The target is mannose-1-phosphate guanylyltransferase from Chloroflexota.

Target sequence: MEHYYAVIMAGGGGTRLWPLSRQSRPKQMLSLFDERSLFQTSVERLTGLFNCDQIYVVTVEDQAAELMAQCPDIPAENFLIEPMPRGTASVVGLAAVALQQRDPEAIMAILTSDHYIGNEASFRHTLGVACQVAWDDFLVTLGITPAFPATGYGYIQRGKLIKRYDDLDVYEVVRFREKPDEAQAKKMLEAGDHDWNSGMFVWKVGRILEEFARQMPELSKSLTEIKQAWNTPARKDVIDQAWPGLKNETIDYGIMEGAERVAVIPAADLKWSDVGSWDSLFDVIPTDENGNIVMGGHHYGLDTRNSLVYLNEEHRLIVTIGVSDLVLVDTGDVLLVCPKDQAQKVRNVVNFLKKTNQDYV

Starting binder sequence: RSSDLSEEEYREFLFWMFAYEEEYDNAVNNYYGGGGYYYDDYYADDAVLSREDLSPEVRERVLRLAEEYLRQ

Predicted structure:
Amino acid sequence: MEHYYAVIMAGGGGTRLWPLSRQSRPKQMLSLFDERSLFQTSVERLTGLFNCDQIYVVTVEDQAAELMAQCPDIPAENFLIEPMPRGTASVVGLAAVALQQRDPEAIMAILTSDHYIGNEASFRHTLGVACQVAWDDFLVTLGITPAFPATGYGYIQRGKLIKRYDDLDVYEVVRFREKPDEAQAKKMLEAGDHDWNSGMFVWKVGRILEEFARQMPELSKSLTEIKQAWNTPARKDVIDQAWPGLKNETIDYGIMEGAERVAVIPAADLKWSDVGSWDSLFDVIPTDENGNIVMGGHHYGLDTRNSLVYLNEEHRLIVTIGVSDLVLVDTGDVLLVCPKDQAQKVRNVVNFLKKTNQDYV
Amino acid sequence: RSSDLSEEEYREFLFWMFAYEEEYDNAVNNYYGGGGYYYDDYYADDAVLSREDLSPEVRERVLRLAEEYLRQ
């Protein structure tokens, strides 16, 4: 579509699926659901809506070469490098400068690199509608219709209907809500006016730059300096000088909560997951007749139920006898074994290992 | 109990396992300057606690939990 660009945020450290994900090979680079990586899938599901020339990737310096190799049809100049992590507000800001220089009428779709989306055609359709809403000067967020009272996602409270665009009702946003506890999540579902915050957005480049100027003036000042250097040999040096001084800030907190003319599109039936932990795979991958998910290599199970077994070693055999509700992940150098309901504690192990033994992270 | 960690290293492991269990949301909030709703997955893994991020009350409680665990 004319004036429409995808911006894939791909610079995260991504160790939530440790020990499969590592600092050198974060979650977006993993081939979890098929032979393609999550990053490759995030690009390929945009086919027909965006040309490869209209796809931008924001990443960090030590990830860029691998991401380019995974998607070589994306022009090298469309890979934007942040010198170090500073949150999604700065990522969006860098992409906005790049796109404003290319196309002052650009509409940006801000997309994730590591989420699962089972209904890709519905996703592309939702993005097409979001473009129309953005042409009416809204900051657009994609809401996911909740299937259960999740406590691992933020929520968006819908307000008044703005209007129907094609076959989708589009609403004002009342507020963004932080991750709730279970009781709060149940109340939000019962009220029926809340969606999961997907972390995906669509807007005109001019609108987001205006909001940066109004709400994040220090970032806006740095972005102006970067813009002035954009088509000069000094671009990289100006970015490298600016980045250490930027606040770590999400686009959600830094802009969306305080923005005017914000819309939400409740996207039903995308089969969306952020794939935030090993146990989250049970929400999107079909289990076998015993409730198991078995991925990779050689596994023999006897009386094994409701468990995840991931094998990343072709010469390894894992046998399970009389176990249930486990996560087993073997990467050769690490074997993770934990109860399914304690999979969130994996991040605590990763954080400990970052301090004490970097060889395993 | 760990087969490869010294007793002191294992106490450190337990300390941080319990500290992160209690304070993970605070670590992410501190990393994002207080804007921790939905934890932008993009950078959440960079949120790392130090001992200075823990109040004296939390440090004492976490130490107590670790010692109780070791006595089991």

All structures and outcomes described here are computed predictions rather than experimental measurements.

## Trial 1

Two binder loop residues change, Asp41 to Leu and Tyr42 to Ile. Asp41 forms a salt bridge with the target's Arg16, while Tyr42 lies against target residues Met9 through Gly12, Thr88 and Val91 and hydrogen-bonds to the target's backbone.

With these substitutions, predicted binding comes out weaker than for the starting design. The variant cannot be placed reliably. Ile lacks tyrosine's reach and hydroxyl, and Leu has no charge, so either could be responsible.

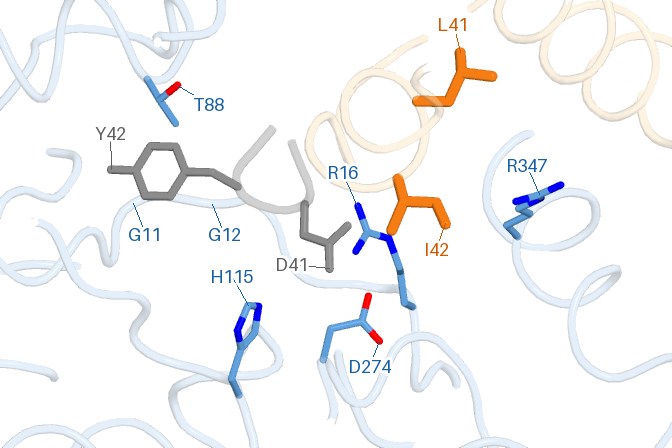
Tyr42 to Ile and Asp41 to Leu, overlaid on the earlier pose near the target's Gly11, Arg16 and Thr88, with old side chains gray, new ones orange and target residues blue. These views use one predicted model apiece and draw its polar contacts as dashes; the text follows the consensus of the predictions, so the two can differ.

## Trial 2

Asp41 to Leu now accompanies Glu12 to Arg and Tyr20 to Gln. Glu12, in the binder's first helix, grazes the target's Phe352; Tyr20, in the following loop, rests on the target's Asn348 and Asn351.

For this variant, predicted affinity declines. No dependable pose emerges. Leu41 appears in both weaker variants, but never alone, so its role is uncertain.

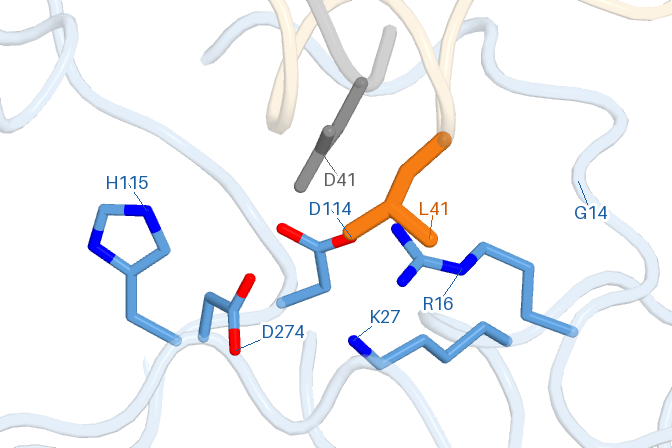
Asp41 to Leu, with the target's Arg16, Asp114 and Asp274.

## Trial 3

Val48 to Arg changes a binder loop residue that lightly contacts the target's Lys355.

As a result, predicted affinity decreases. The binding pose becomes uncertain. A plausible cause is repulsion between the new positive charge and the target's Lys354 and Lys355.

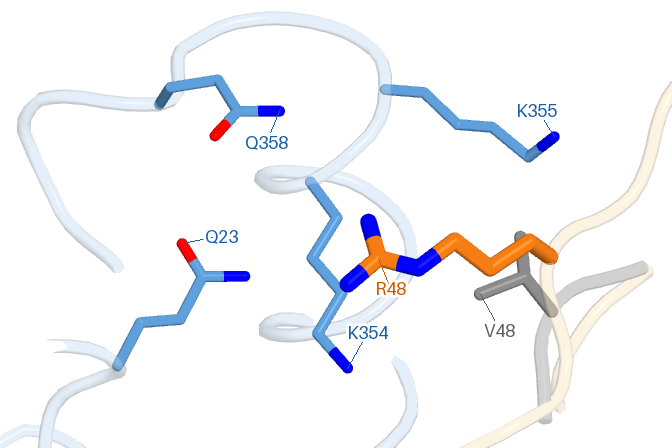
Val48 to Arg, overlaid on the earlier pose beside the target's Lys354 and Lys355.

## Trial 4

The substitutions are Glu12 to Pro, Tyr24 to Met and Tyr43 to Phe. Glu12 brushes the target's Phe352, and Tyr24, in the second helix, leans on its Arg347. Tyr43 sits against the target's Gly12, Pro85, Gly87 and Val91 and hydrogen-bonds to its Glu82.

With all three, modelled binding is weaker than for the best design so far. There is no trustworthy pose to inspect. Proline can disrupt a helix, Met loses the ring, and Phe lacks the hydrogen-bonding hydroxyl; any could contribute.

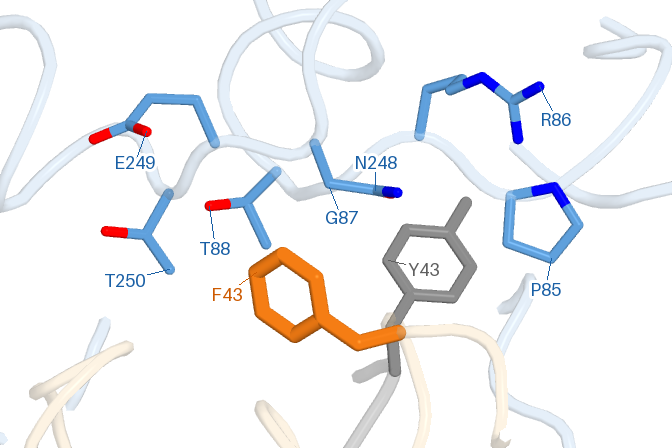
Tyr43 to Phe, near the target's Pro85, Gly87 and Thr88.

## Trial 5

Ala47 to Leu enlarges a binder loop residue that only skims the target's Asn351.

For the Leu47 variant, predicted affinity improves, making it the best design so far. Leu also just skims Asn351, and the binder's Tyr42 loses contact with the target's Ala10 and its hydrogen bond to Gly11. The contacts do not explain the gain.

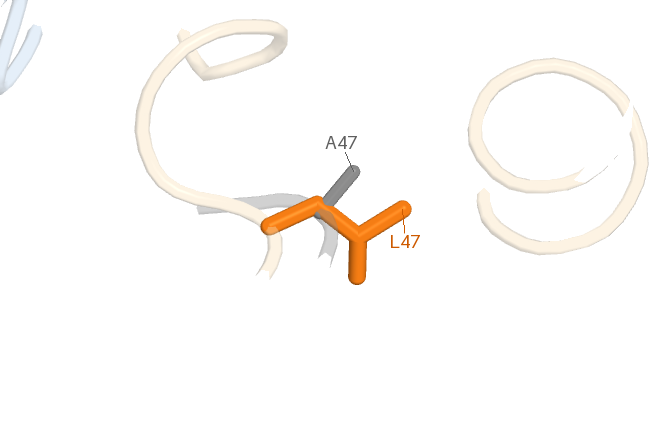
Ala47 to Leu, with no target residue close enough to draw.

## Trial 6

Three binder aspartates change: Asp25 to Leu, Asp41 to Gln and Asp46 to Gln. In the Leu47 design, Asp25 on the second helix pairs with the target's Arg347, Asp41 has no consistent partner, and Asp46 grazes the target's Lys354.

As a result, predicted affinity decreases sharply. The variant has no reliable placement. Removing so much negative charge probably suits this lysine- and arginine-rich surface poorly.

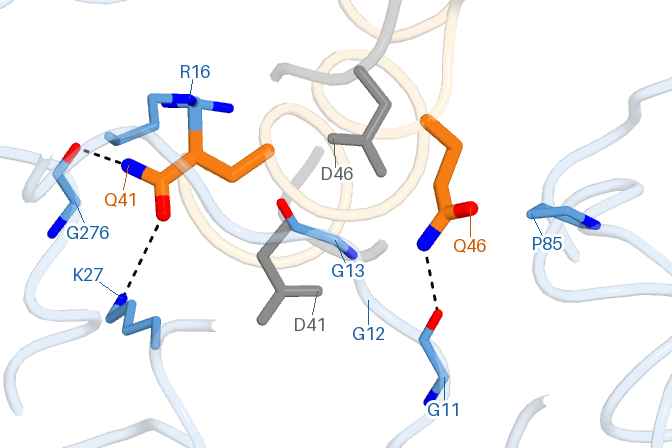
Asp41 to Gln and Asp46 to Gln, near the target's Gly13, Arg16 and Lys27.

## Trial 7

Tyr20 to Asp is combined with Leu47 to Ala, restoring the original residue there. Tyr20 rests on the target's Asn348 and Asn351, and Leu47 lightly touches Asn351.

With this pair, predicted binding comes out far stronger, and the variant becomes the best design so far. The pose shifts. Asp20 just reaches the target's Lys345, and Ala47's backbone hydrogen-bonds to its Lys354. The binder's Leu5 and Glu12 settle against the target's Phe352, while its Trp16 leaves Phe352 and Lys355 for a backbone hydrogen bond to Asn348.

Only Asp20 now differs from the start, so it accounts for the gain over that design. A small, acidic residue may let the binder reseat against this positively charged helix.

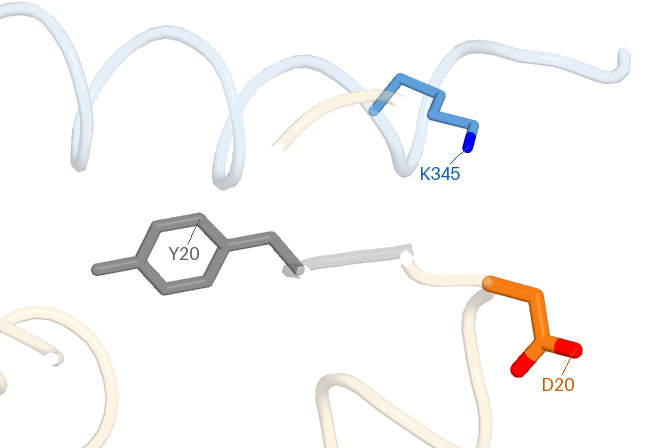
Tyr20 to Asp beside the target's Lys345, with the old binder overlaid on the new pose.

## Trial 8

Phe13 to Tyr adds a hydroxyl to a first-helix ring lying against the target's Phe352.

For the Tyr13 variant, predicted affinity holds about steady, and Phe is kept. Tyr makes the same contact, suggesting that the hydroxyl adds little to the ring.

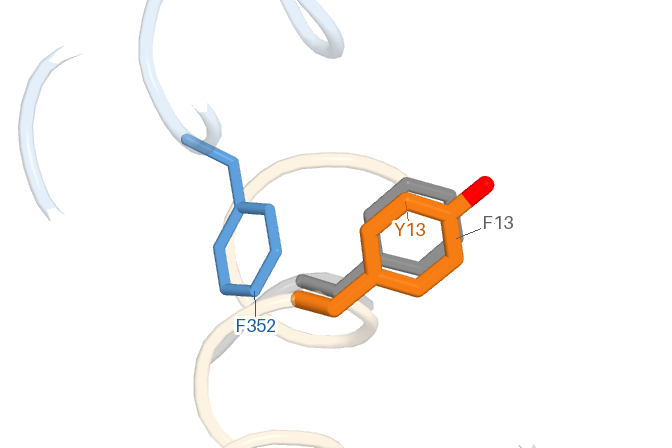
Phe13 to Tyr, with the target's Phe352.

## Trial 9

Next is Asp41 to Ser. In the current pose, Asp41 forms a salt bridge with the target's Arg16 but also lies near its like-charged Asp274.

After this substitution, predicted affinity roughly holds, and Asp stays. Ser only brushes the target's Asp114. Losing an attraction and a repulsion together may cancel out, so the salt bridge appears dispensable here.

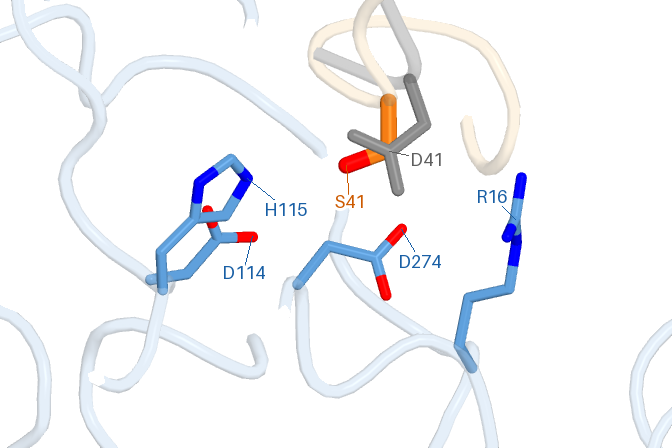
Asp41 to Ser, among the target's Arg16, Asp114, His115 and Asp274.

## Trial 10

Val62 to Ala and Leu63 to Arg alter the binder's third helix, where neither residue consistently touches the target.

With these substitutions, predicted binding is weaker than for the best design so far. Both positions stay off the interface. Elsewhere, the binder's Asp41 gains a salt bridge to the target's Lys179 as Asp25 loses one, and Ala19 loses a backbone hydrogen bond to the target's Lys345. The effect is presumably indirect, perhaps through the binder's own packing.

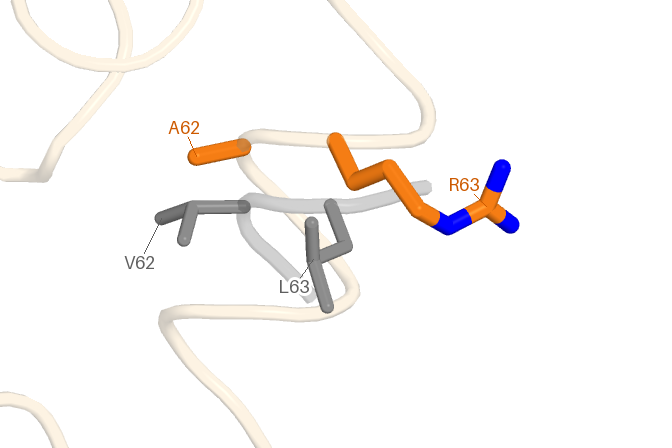
Val62 to Ala and Leu63 to Arg, with no target residue near enough to draw.

## Trial 11

The substitutions are Glu12 to Asn and Tyr38 to Met. Glu12 rests on the target's Phe352. Tyr38, in a loop, contacts the target's Phe176, Arg177, Asp252 and Tyr253 and hydrogen-bonds to its Glu257.

For this variant, predicted affinity is essentially unchanged, and neither substitution is kept. Both new side chains touch the target only lightly. However, the binder's Tyr37 and Tyr39 gain contacts with the target's Glu257 and Gly154, respectively, which may compensate.

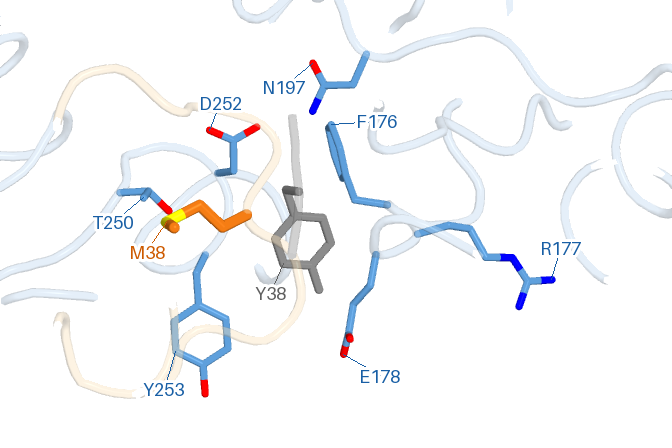
Tyr38 to Met, near the target's Phe176, Arg177 and Tyr253.

## Trial 12

Ala19 to Val comes with Leu63 to Arg and Leu65 to Gln. Ala19, in the loop after the first helix, hydrogen-bonds through its backbone to the target's Lys345 and Asn348. Neither leucine has a steady target contact.

As a result, predicted affinity increases, and this becomes the best design so far. Val19 keeps both hydrogen bonds, while Arg63 and Gln65 remain off the interface. The binder's Asp41 gains the target's Lys179, but that also happened in the weaker trial 10. The contacts offer no clear explanation, and no single substitution can be credited.

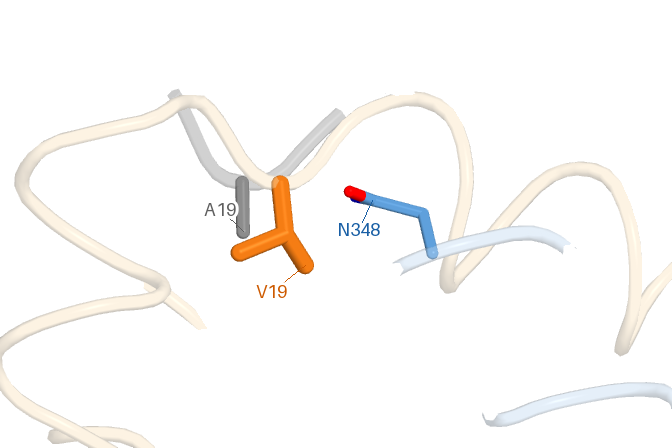
Ala19 to Val, beside the target's Asn348.

## Trial 13

Phe13 to Met and Val19 to Gln affect the binder's ring contact with the target's Phe352 and the residue whose backbone bonds to its Lys345 and Asn348.

With both, predicted binding comes out far weaker than for the best design so far. No convincing pose is found. Met may be a poor replacement for a ring, or Gln may be too long where Ala and Val fit.

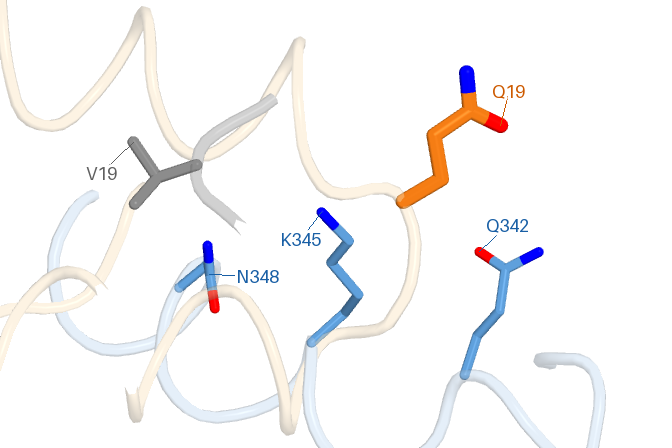
Val19 to Gln, overlaid on the earlier pose near the target's Gln342, Lys345 and Asn348.

## Trial 14

Glu21 to Met and Tyr24 to Asp change the binder's second helix. Glu21 lies against the target's Gln344 and bonds through its backbone to Arg347. Tyr24 covers the target's Arg347 and Asn348 and hydrogen-bonds to Arg347's backbone.

For this variant, predicted affinity declines steeply. Its placement is unreliable. Losing the Tyr24 ring could matter, as in trial 4, though neither trial isolates it.

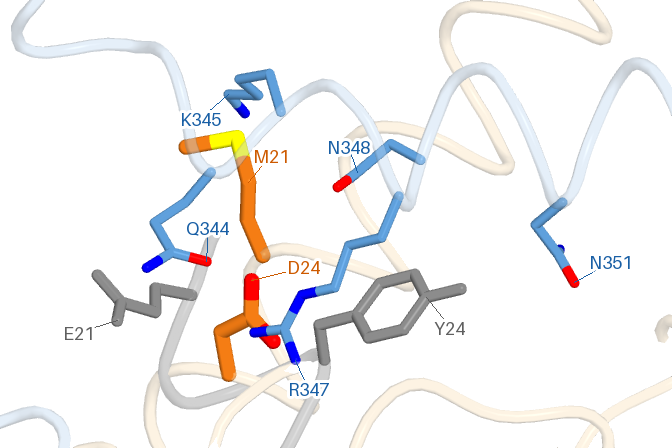
Tyr24 to Asp and Glu21 to Met, overlaid on the earlier pose near the target's Gln344, Arg347 and Asn348.

## What the predictions favor

The best design overall comes from trial 12 and carries Ala19 to Val, Tyr20 to Asp, Leu63 to Arg and Leu65 to Gln. It is predicted to bind far better than the start, with a confidently modelled interface.

Final binder sequence: RSSDLSEEEYREFLFWMFVDEEEYDNAVNNYYGGGGYYYDDYYADDAVLSREDLSPEVRERVRRQAEEYLRQ

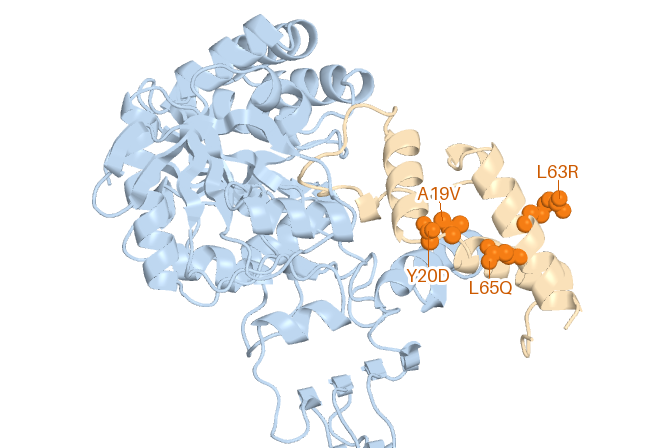
The final complex, with the target pale blue, the binder pale orange and side chains that differ from the start as orange spheres.

Along the target's helix from Gln344 to Lys355, the predictions favor an aromatic ring at binder position 13 against Phe352, a compact residue at 19 and, most clearly, Asp at 20 near Lys345. The binder's Glu21, Tyr24 and Asp25 hold the region around the target's Arg347.

At the target's glycine-rich loop and nearby Glu82 and Thr88, the favored designs keep binder Tyr42 and Tyr43 for packing and hydrogen bonds, with Asp45 pairing with the target's Arg16. Binder position 41 accepts Asp or Ser, and 38 tolerates Met, at least alongside Asn12.

The predictions argue against Arg at binder position 48, near the target's lysines. They also discourage stripping several acidic residues at once or replacing the tyrosines at 24, 42 and 43, although that evidence comes only from combined substitutions.